The target is a bacterial inclusion body protein, or possibly one domain of it. Its binding site is a set of strands and neighbouring loops, with an exposed strand edge and several hydrophobic side chains.

Target sequence: MMSKTINVHVTIDTIALAKAYSNPSKDFNNPTGIGHNFSYMIATSNTISGSGTGDLNFSAQVGDTVRFFGNSASNNFEDAILLYGIDRFGGVEVFSPFMSLTFTKNGVSPSNQNVLPAHIGSQQFWFYQSSVIIAGTENYKVVFAFYKRDENGNPILFGYFQWDPTITVTG

The starting design is a 77-residue minibinder: MTEEEKRELVILILSLMIESMEAFVKENGDSVRVKSDSEQAIQSLLDSFKPLKIKDFPVTGKSFISFLKDVRDQVKQ

Predicted structure:
């Protein structure tokens, strides 16, 4: 049986988040807990419910791969976020430990003159990856760093945040 | 859960991680880098077992696969 990969994209509404939490933690070991209404997750075609929300239910089989990618709503162009952990804190061990991977391969970007034809060239990608161990519902803590741009355009740490999605894998 | 059931679960988890990384390397090549924060995640998986000998945490896909296989072998003993 061929395993499949489920890619989960996490989008953070950094403008709303910064308005709601003006003095977040600067200690990555103690991120500021937030509500679920600032995080928007979509998966590939396997989503059962919760698409575009801070909680997600998708179908998968034991041995399937799951990946988590995270960006701000501006694709980190303005405010930027960086996922730095996906940790279980209760329930069934649905996923193996999440491994952070980086990989360089040809990506797609606009050409010099026009958007098309595309420029195909080396890009670095990174994500968290895990394997599905068993179907079930589990509470995970997803932690991220949030950077704002200073007057010179350089990213400066604003703070560390976490939310605790309920993630359900239906077999 | 008995100690034997815990051992079997950890072996299963490691086997699935190995299969996933093998598939990744087959499809994408060995230039993938495994970040060092992953070492702590693996140690946490193994907390209920005797300390394992881990010299250097690997940074490439193939070296990480070999590392996981060595860890699995140690857990099986």
């Amino acid at each position: 049986m061929m395993s499949k990969t489920i890619n989960v994209h996490v989008t953070i509404d950094t403008i709303a988040l910064a308005k709601a939490y003006s003095n977040p933690s600067k200690d990555f070991n103690n991120p500021t807990g937030i509500g679920h209404n600032f995080s928007y997750m979509i998966a590939t075609s396997n989503t059962i419910s919760g698409s575009g929300t801070g909680d997600l239910n998708f179908s998968a089989q034991v041995g399937d791969t799951v990946r988590f990618f995270g960006n701000s709503a501006s694709n980190n162009f303005e405010d930027a976020i960086l996922l730095y952990g996906i940790d279980r804190f209760g329930g069934v061990e649905v996923f193996s430990p999440f491994m952070s991977l980086t990989f360089t391969k040809n990506g797609v970007s606009p050409s010099n003159q026009n958007v098309l034809p595309a420029h195909i060239g080396s890009q670095q990608f990174w994500f968290y990856q895990s394997s599905v161990i068993i179907a079930g519902t589990e509470n995970y803590k997803v932690v991220f760093a949030f950077y704002k741009r200073d007057e010179n355009g350089n990213p400066i740490l604003f703070g560390y945040f976490q939310w605790d999605p309920t993630i359900t894998v239906t077999g | 859960m008995t100690e034997e059931e815990k051992r079997e679960l950890v072996i299963l988890i490691l086997s699935l991680m190995i299969e996933s990384m093998e598939a990744f390397v087959k499809e994408n090549g060995d230039s993938v880098r495994v970040k060092s924060d992953s070492e702590q995640a693996i140690q946490s998986l193994l907390d209920s077992f005797k300390p394992l000998k881990i010299k250097d945490f690997p940074v490439t896909g193939k070296s990480f696969i070999s590392f996981l296989k060595d860890v699995r072998d140690q857990v099986k003993q």

A short binder strand and the following loop pair with the backbone of target Ser100 and Thr102, while three helices gather around target Met99. All structures and binding outcomes here come from computation, not experiment. Each candidate mutates the baseline, the best design so far. Residues belong to the binder unless assigned to the target.

Problem: Are F24R and S38G together a help, a hindrance, or neither for binding?

Solution: A large predicted hindrance. Phe24 lay against target Arg67, Phe103 and Phe127, and Ser38 hydrogen-bonded to the backbone of target Ser100. No reliable complex emerges, but arginine may repel target Arg67, and glycine has no hydroxyl to offer.

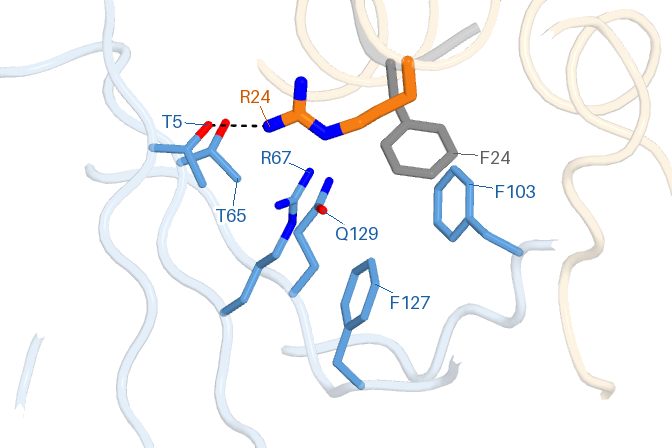
F24R near target Arg67, Phe103 and Phe127, with the old side chain gray, the new one orange and target residues blue. These views use one predicted model apiece and draw its polar contacts as dashes; the text goes by what most predictions agree on, which may be fewer bonds.

Problem: True or false: F24L with K35L strengthens binding.

Solution: True; predicted binding improves greatly, and this becomes the baseline. Leu24 retains only target Phe103, while Leu35 keeps lysine's contacts with target Ser100 and Thr102. Asn28 gains a hydrogen bond to target Lys105, and Ser20 switches from target Thr65 and Gln129 to Ser131. The leucines may let the binder settle better, though neither can be credited alone.

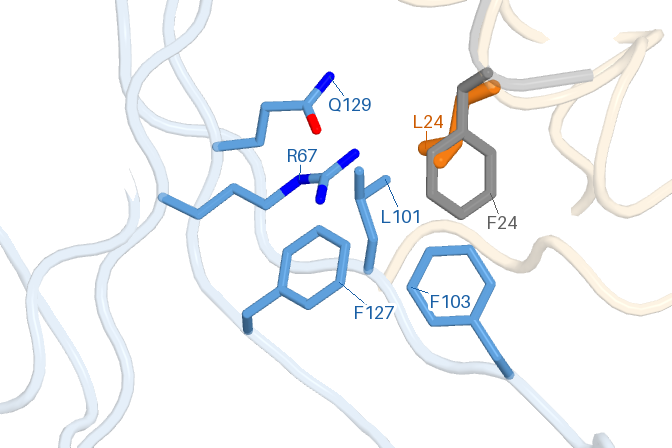
F24L near target Arg67, Phe103 and Phe127.

Problem: Could D37N with I42L boost affinity?

Solution: No, predicted binding stays level, and the baseline stands. Asn37 preserves the hydrogen bonds to target Ser100 and Tyr128, suggesting that the charge is dispensable. Leu42 only grazes target Met99, where isoleucine packed.

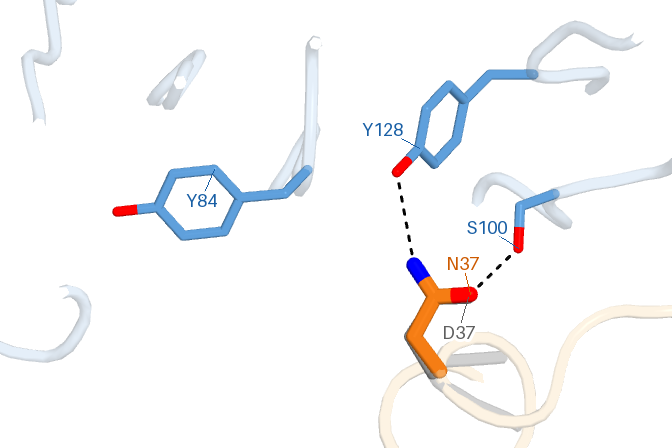
D37N near target Ser100 and Tyr128.

Problem: Is the L24Y, S38V candidate predicted to strengthen or weaken binding?

Solution: It is predicted to weaken it sharply, and the binder cannot be placed reliably. Tyrosine may crowd the spot Leu24 occupied on target Phe103, and valine cannot reproduce the Ser38 side chain's hydrogen bonds to target Ser100.

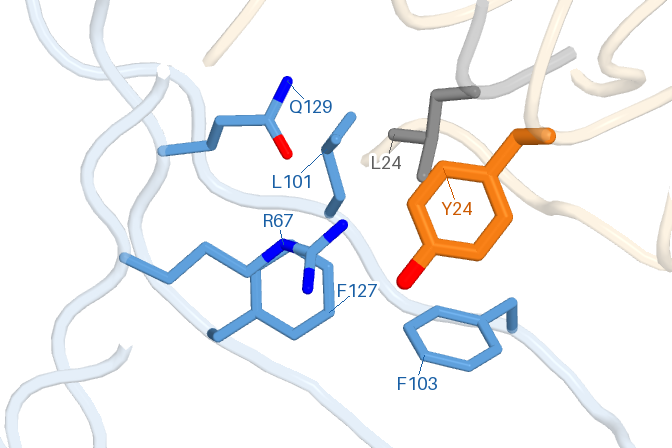
L24Y near target Leu101, Phe103 and Phe127.

Problem: What is your verdict on S31F with D37W: help, hindrance, or neither?

Solution: A severe hindrance in the model, with no trustworthy bound arrangement. Ser31 only skimmed the target, whereas Asp37 bonded to target Ser100 and Tyr128. Two bulky rings may fit poorly, and tryptophan probably forfeits those bonds.

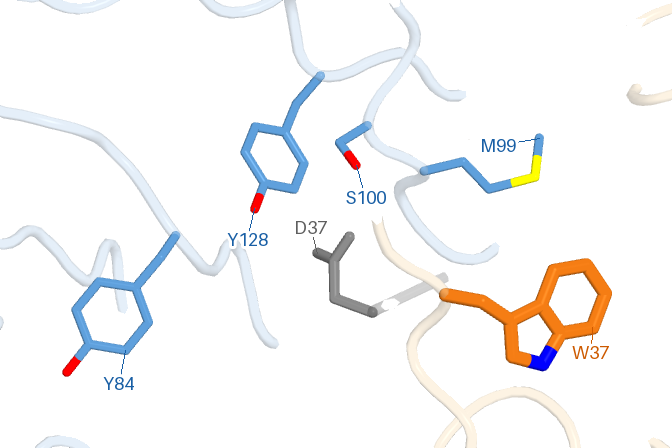
D37W near target Tyr84, Ser100 and Tyr128.

Problem: True or false: R33N with L35V strengthens binding.

Solution: False; computed binding weakens. Both positions keep their backbone pairing, but the shorter Val35 no longer reaches target Thr102, and Leu16 and Ser20 lose their hydrogen bonds to target Ser131. Backbone pairing alone seems insufficient to preserve the fit.

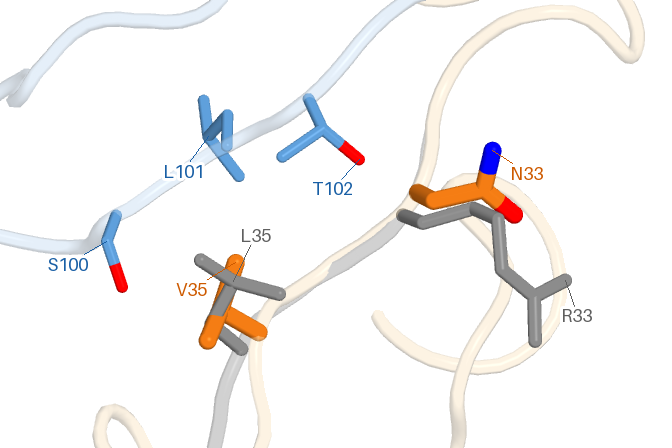
R33N and L35V near target Ser100, Leu101 and Thr102.

Problem: Could M17S with S38K raise affinity?

Solution: No, modelled binding drops steeply, and the binder's placement becomes uncertain. Serine probably cannot match Met17's reach to target Ser96 and Met99, while lysine may be too long for the niche Ser38 filled beside target Ser100.

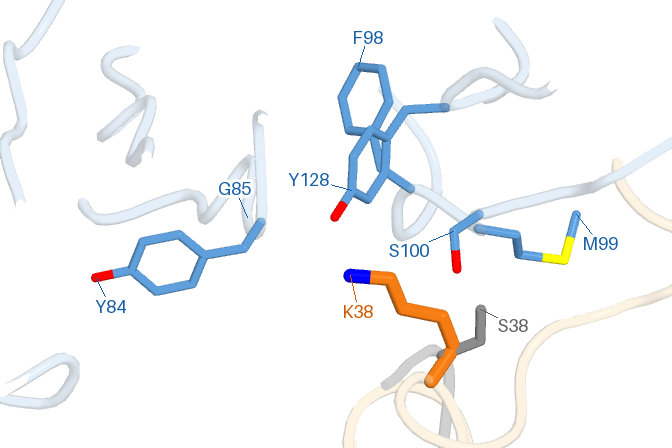
S38K near target Phe98, Met99 and Ser100.

Problem: Should I13V with L35K be expected to strengthen or weaken binding?

Solution: It is predicted to weaken it. Val13 still meets target Ser96 and Ile133, and Lys35 keeps leucine's partners, so the contacts do not explain the loss. Reversing K35L here hints that leucine contributed to the earlier gain, although I13V could also be responsible.

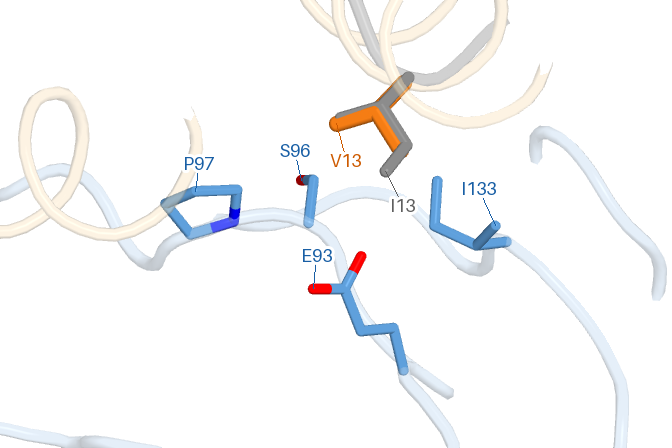
I13V near target Ser96 and Ile133.

Problem: Do L16Q and A41Q help binding, hinder it, or neither?

Solution: They hinder it, by prediction. Gln41 reaches further than alanine, bonding to target Asp87 and resting on target Met99. Gln16 stays against target Ile133, but both it and Ser20 lose their bonds to target Ser131, which may outweigh the new contacts.

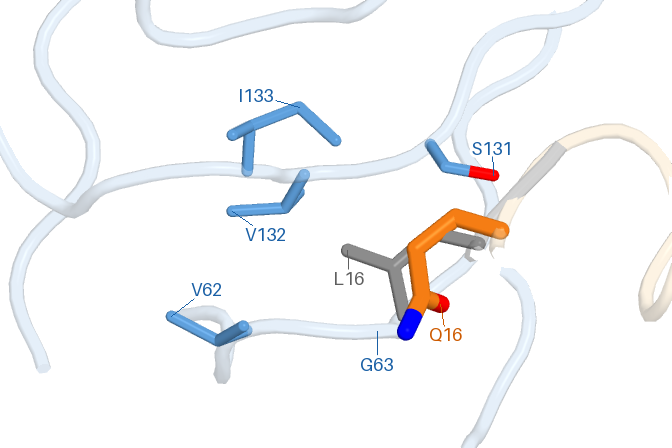
L16Q near target Ser131 and Ile133.

Problem: True or false: V32S with F64M improves binding.

Solution: False; predicted binding is much weaker. Val32 packed against target Phe103, which Ser32 hardly reaches, while Met64 keeps phenylalanine's contact with target Met99. Ser20 also returns to its original partners. Lost hydrophobic cover along the strand is a plausible cause.

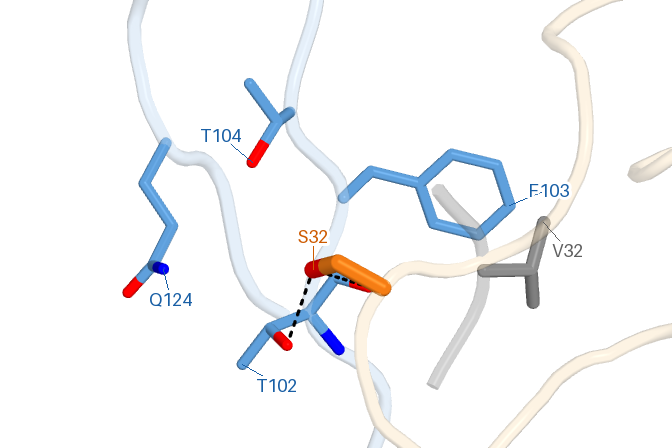
V32S near target Thr102 and Phe103.

Problem: Could N28Q with S38M tighten binding?

Solution: No, it is expected to loosen it greatly. Gln28 touches target Lys105 without asparagine's hydrogen bond. Met38 lies against target Phe98 and Met99 but gives up both bonds to target Ser100. Extra packing seems a poor trade for these polar contacts.

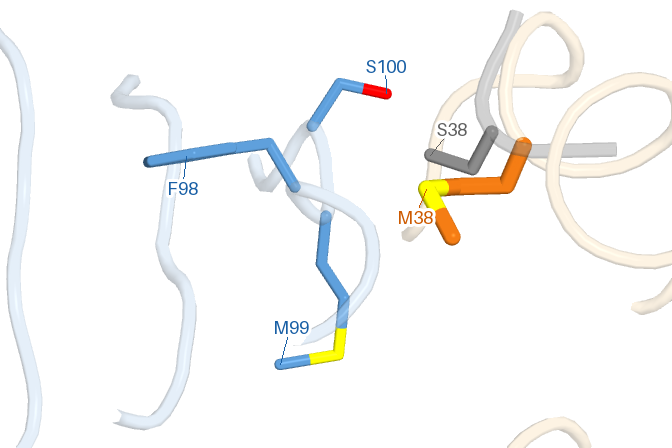
S38M near target Phe98, Met99 and Ser100.

Problem: Is L9K with I42L predicted to strengthen or weaken binding?

Solution: It is predicted to strengthen it, and both mutations join the baseline. Leu9 scarcely met target Glu93, whereas the positively charged Lys9 forms a salt bridge with it. Leu42 again loosens contact with target Met99. Since I42L earlier appeared in a neutral pair, the salt bridge is the likelier source of the gain.

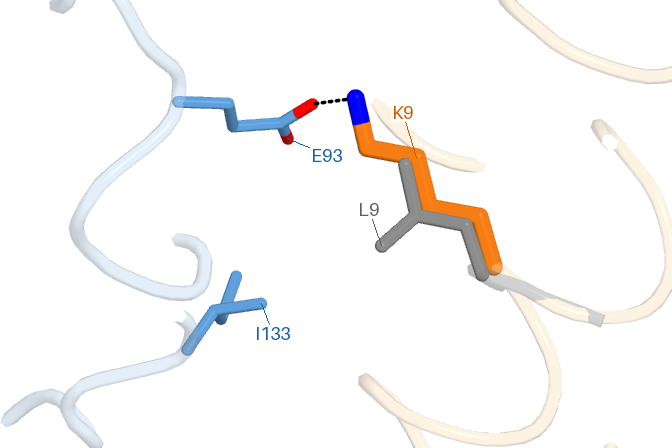
L9K near target Glu93 and Ile133.

Problem: Are K9R and L45A a help, a hindrance, or neither?

Solution: Neither, really; computed binding is about the same, and the baseline stays. Arg9 maintains the salt bridge to target Glu93, and Ala45 still contacts target Pro97, though Ser20 loses its bond to target Ser131. Either positive side chain appears to serve at position 9.

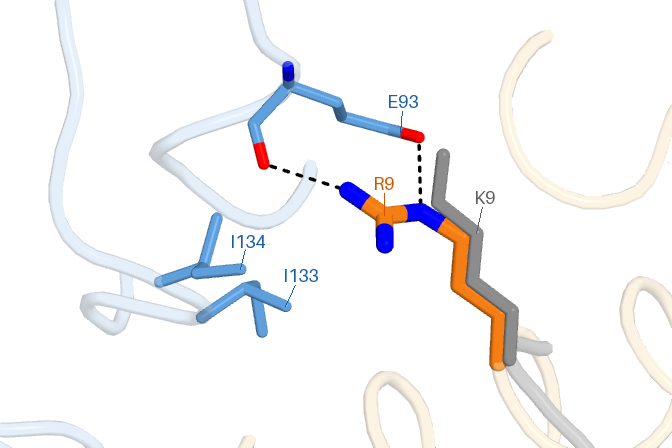
K9R near target Glu93 and Ile133.

Problem: True or false: V34S with D37A strengthens binding.

Solution: False; modelled binding is far weaker. Ser34 largely surrenders valine's packing against target Leu101, and Ala37 cannot hydrogen-bond to target Ser100 and Tyr128. A hydrophobic and a polar anchor disappear together, so their shares of the loss are unknown.

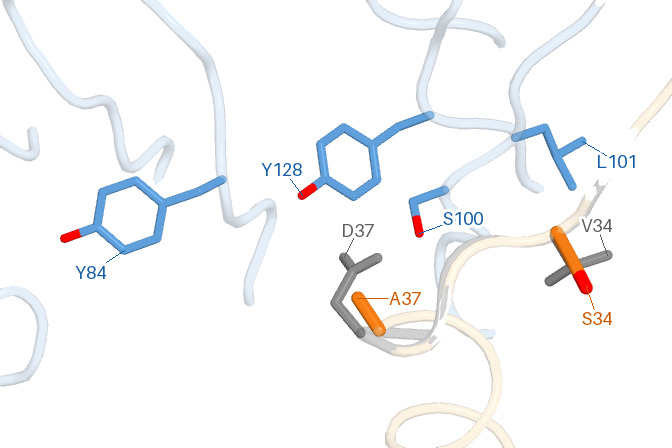
V34S and D37A near target Ser100, Leu101 and Tyr128.

Problem: Could L35R with D37A boost affinity?

Solution: No, predicted affinity falls a long way. Arg35 adds a hydrogen bond to target Ser100 and reaches target Trp126, but Ala37 lacks aspartate's two bonds, and Ser38 loses one to target Ser100. Two large losses sharing D37A suggest that position 37 needs a hydrogen-bonding group.

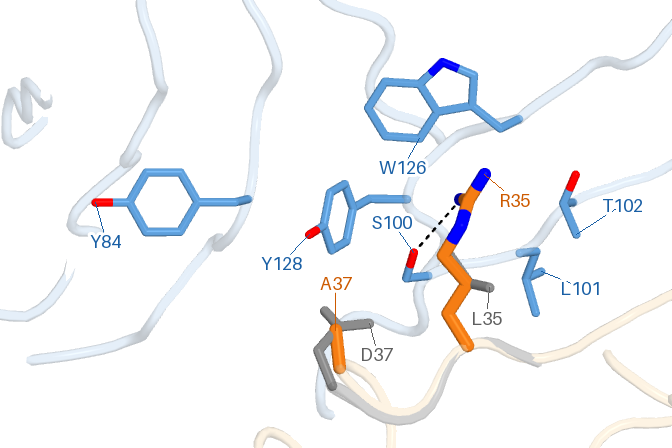
L35R and D37A near target Ser100, Trp126 and Tyr128.

Problem: Is the I13T, L45F candidate expected to bind more strongly or more weakly?

Solution: More strongly, by prediction, and it becomes the baseline. Thr13 keeps target Ser96 and Ile133 as partners, Phe45 keeps target Pro97, and Leu16 gains contact with target Gly63. Aromatic rings often stack well on proline, and threonine may suit a partly polar site, but neither effect is isolated.

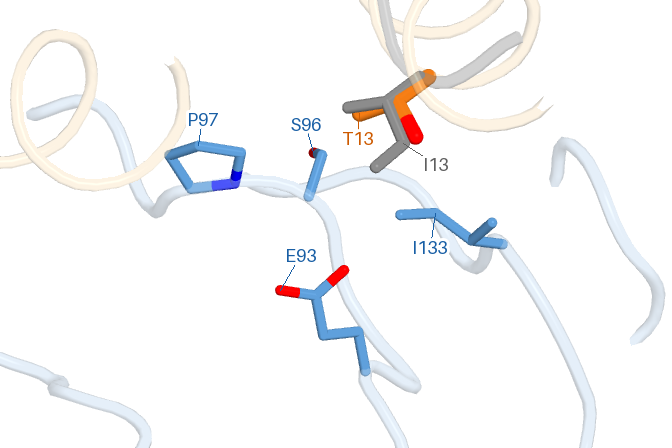
I13T near target Ser96, Pro97 and Ile133.

Problem: What is your verdict on L16S with F64V: help, hindrance, or neither?

Solution: A predicted hindrance. Ser16 adds a hydrogen bond to target Ser131 but abandons leucine's packing against target Gly63 and Ile133, and Ser20 shifts from target Ser131 to Gln129. Val64 only brushes target Met99. The added bond apparently cannot repay the lost hydrophobic contact.

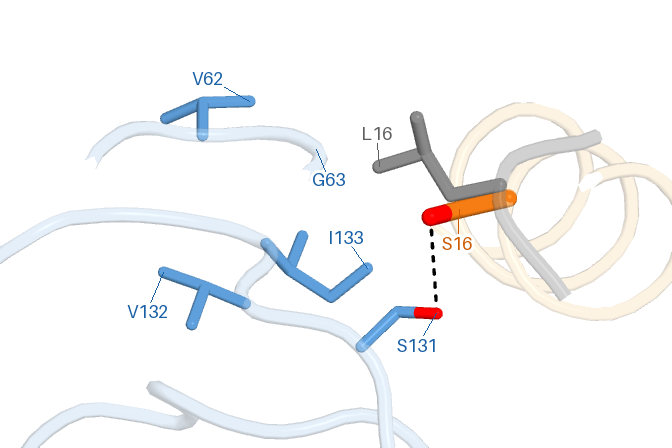
L16S near target Gly63, Ser131 and Ile133.

The best design overall is the I13T, L45F candidate, which also inherits F24L, K35L, L9K and I42L. It is predicted to bind far better than the start, with a confidently modelled interface.

Final sequence: MTEEEKREKVILTLSLMIESMEALVKENGDSVRVLSDSEQALQSFLDSFKPLKIKDFPVTGKSFISFLKDVRDQVKQ

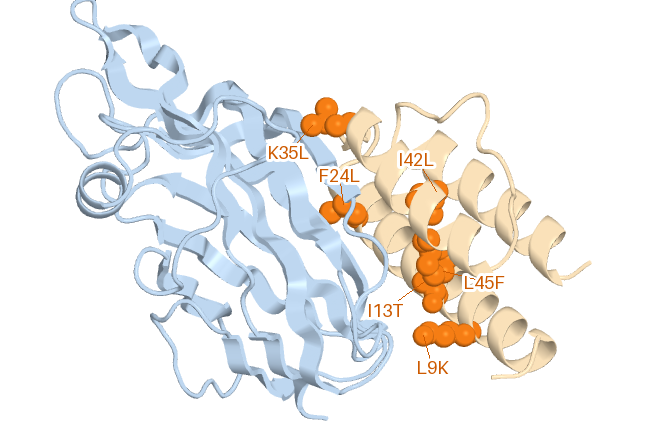
The final complex, with the target pale blue, the binder pale orange and side chains that differ from the start as orange spheres.

The predictions favor a binder whose positions 33 and 35 pair with the backbone of target Thr102 and Ser100, surrounded by hydrophobic side chains. Leu24 and Val32 cover target Phe103, Met21 and Val34 cover target Leu101, and Met17 and Phe64 meet target Met99. Leu35 lies along the strand edge, Leu16 against target Ile133, and Phe45 against target Pro97, with Thr13 beside target Ser96.

They also favor well-placed polar groups: a positive charge at 9 for target Glu93, serine at 20 for target Ser131, asparagine at 28 for target Lys105, aspartate or asparagine at 37 for target Ser100 and Tyr128, and serine at 38 for target Ser100.

Because mutations came in pairs, advice on any single position is an inference. The predictions argue against replacing Ser38, putting alanine or tryptophan at 37 or arginine or tyrosine at 24, exchanging Leu35 for valine or a positive residue, and making positions 16, 17, 32 or 34 polar.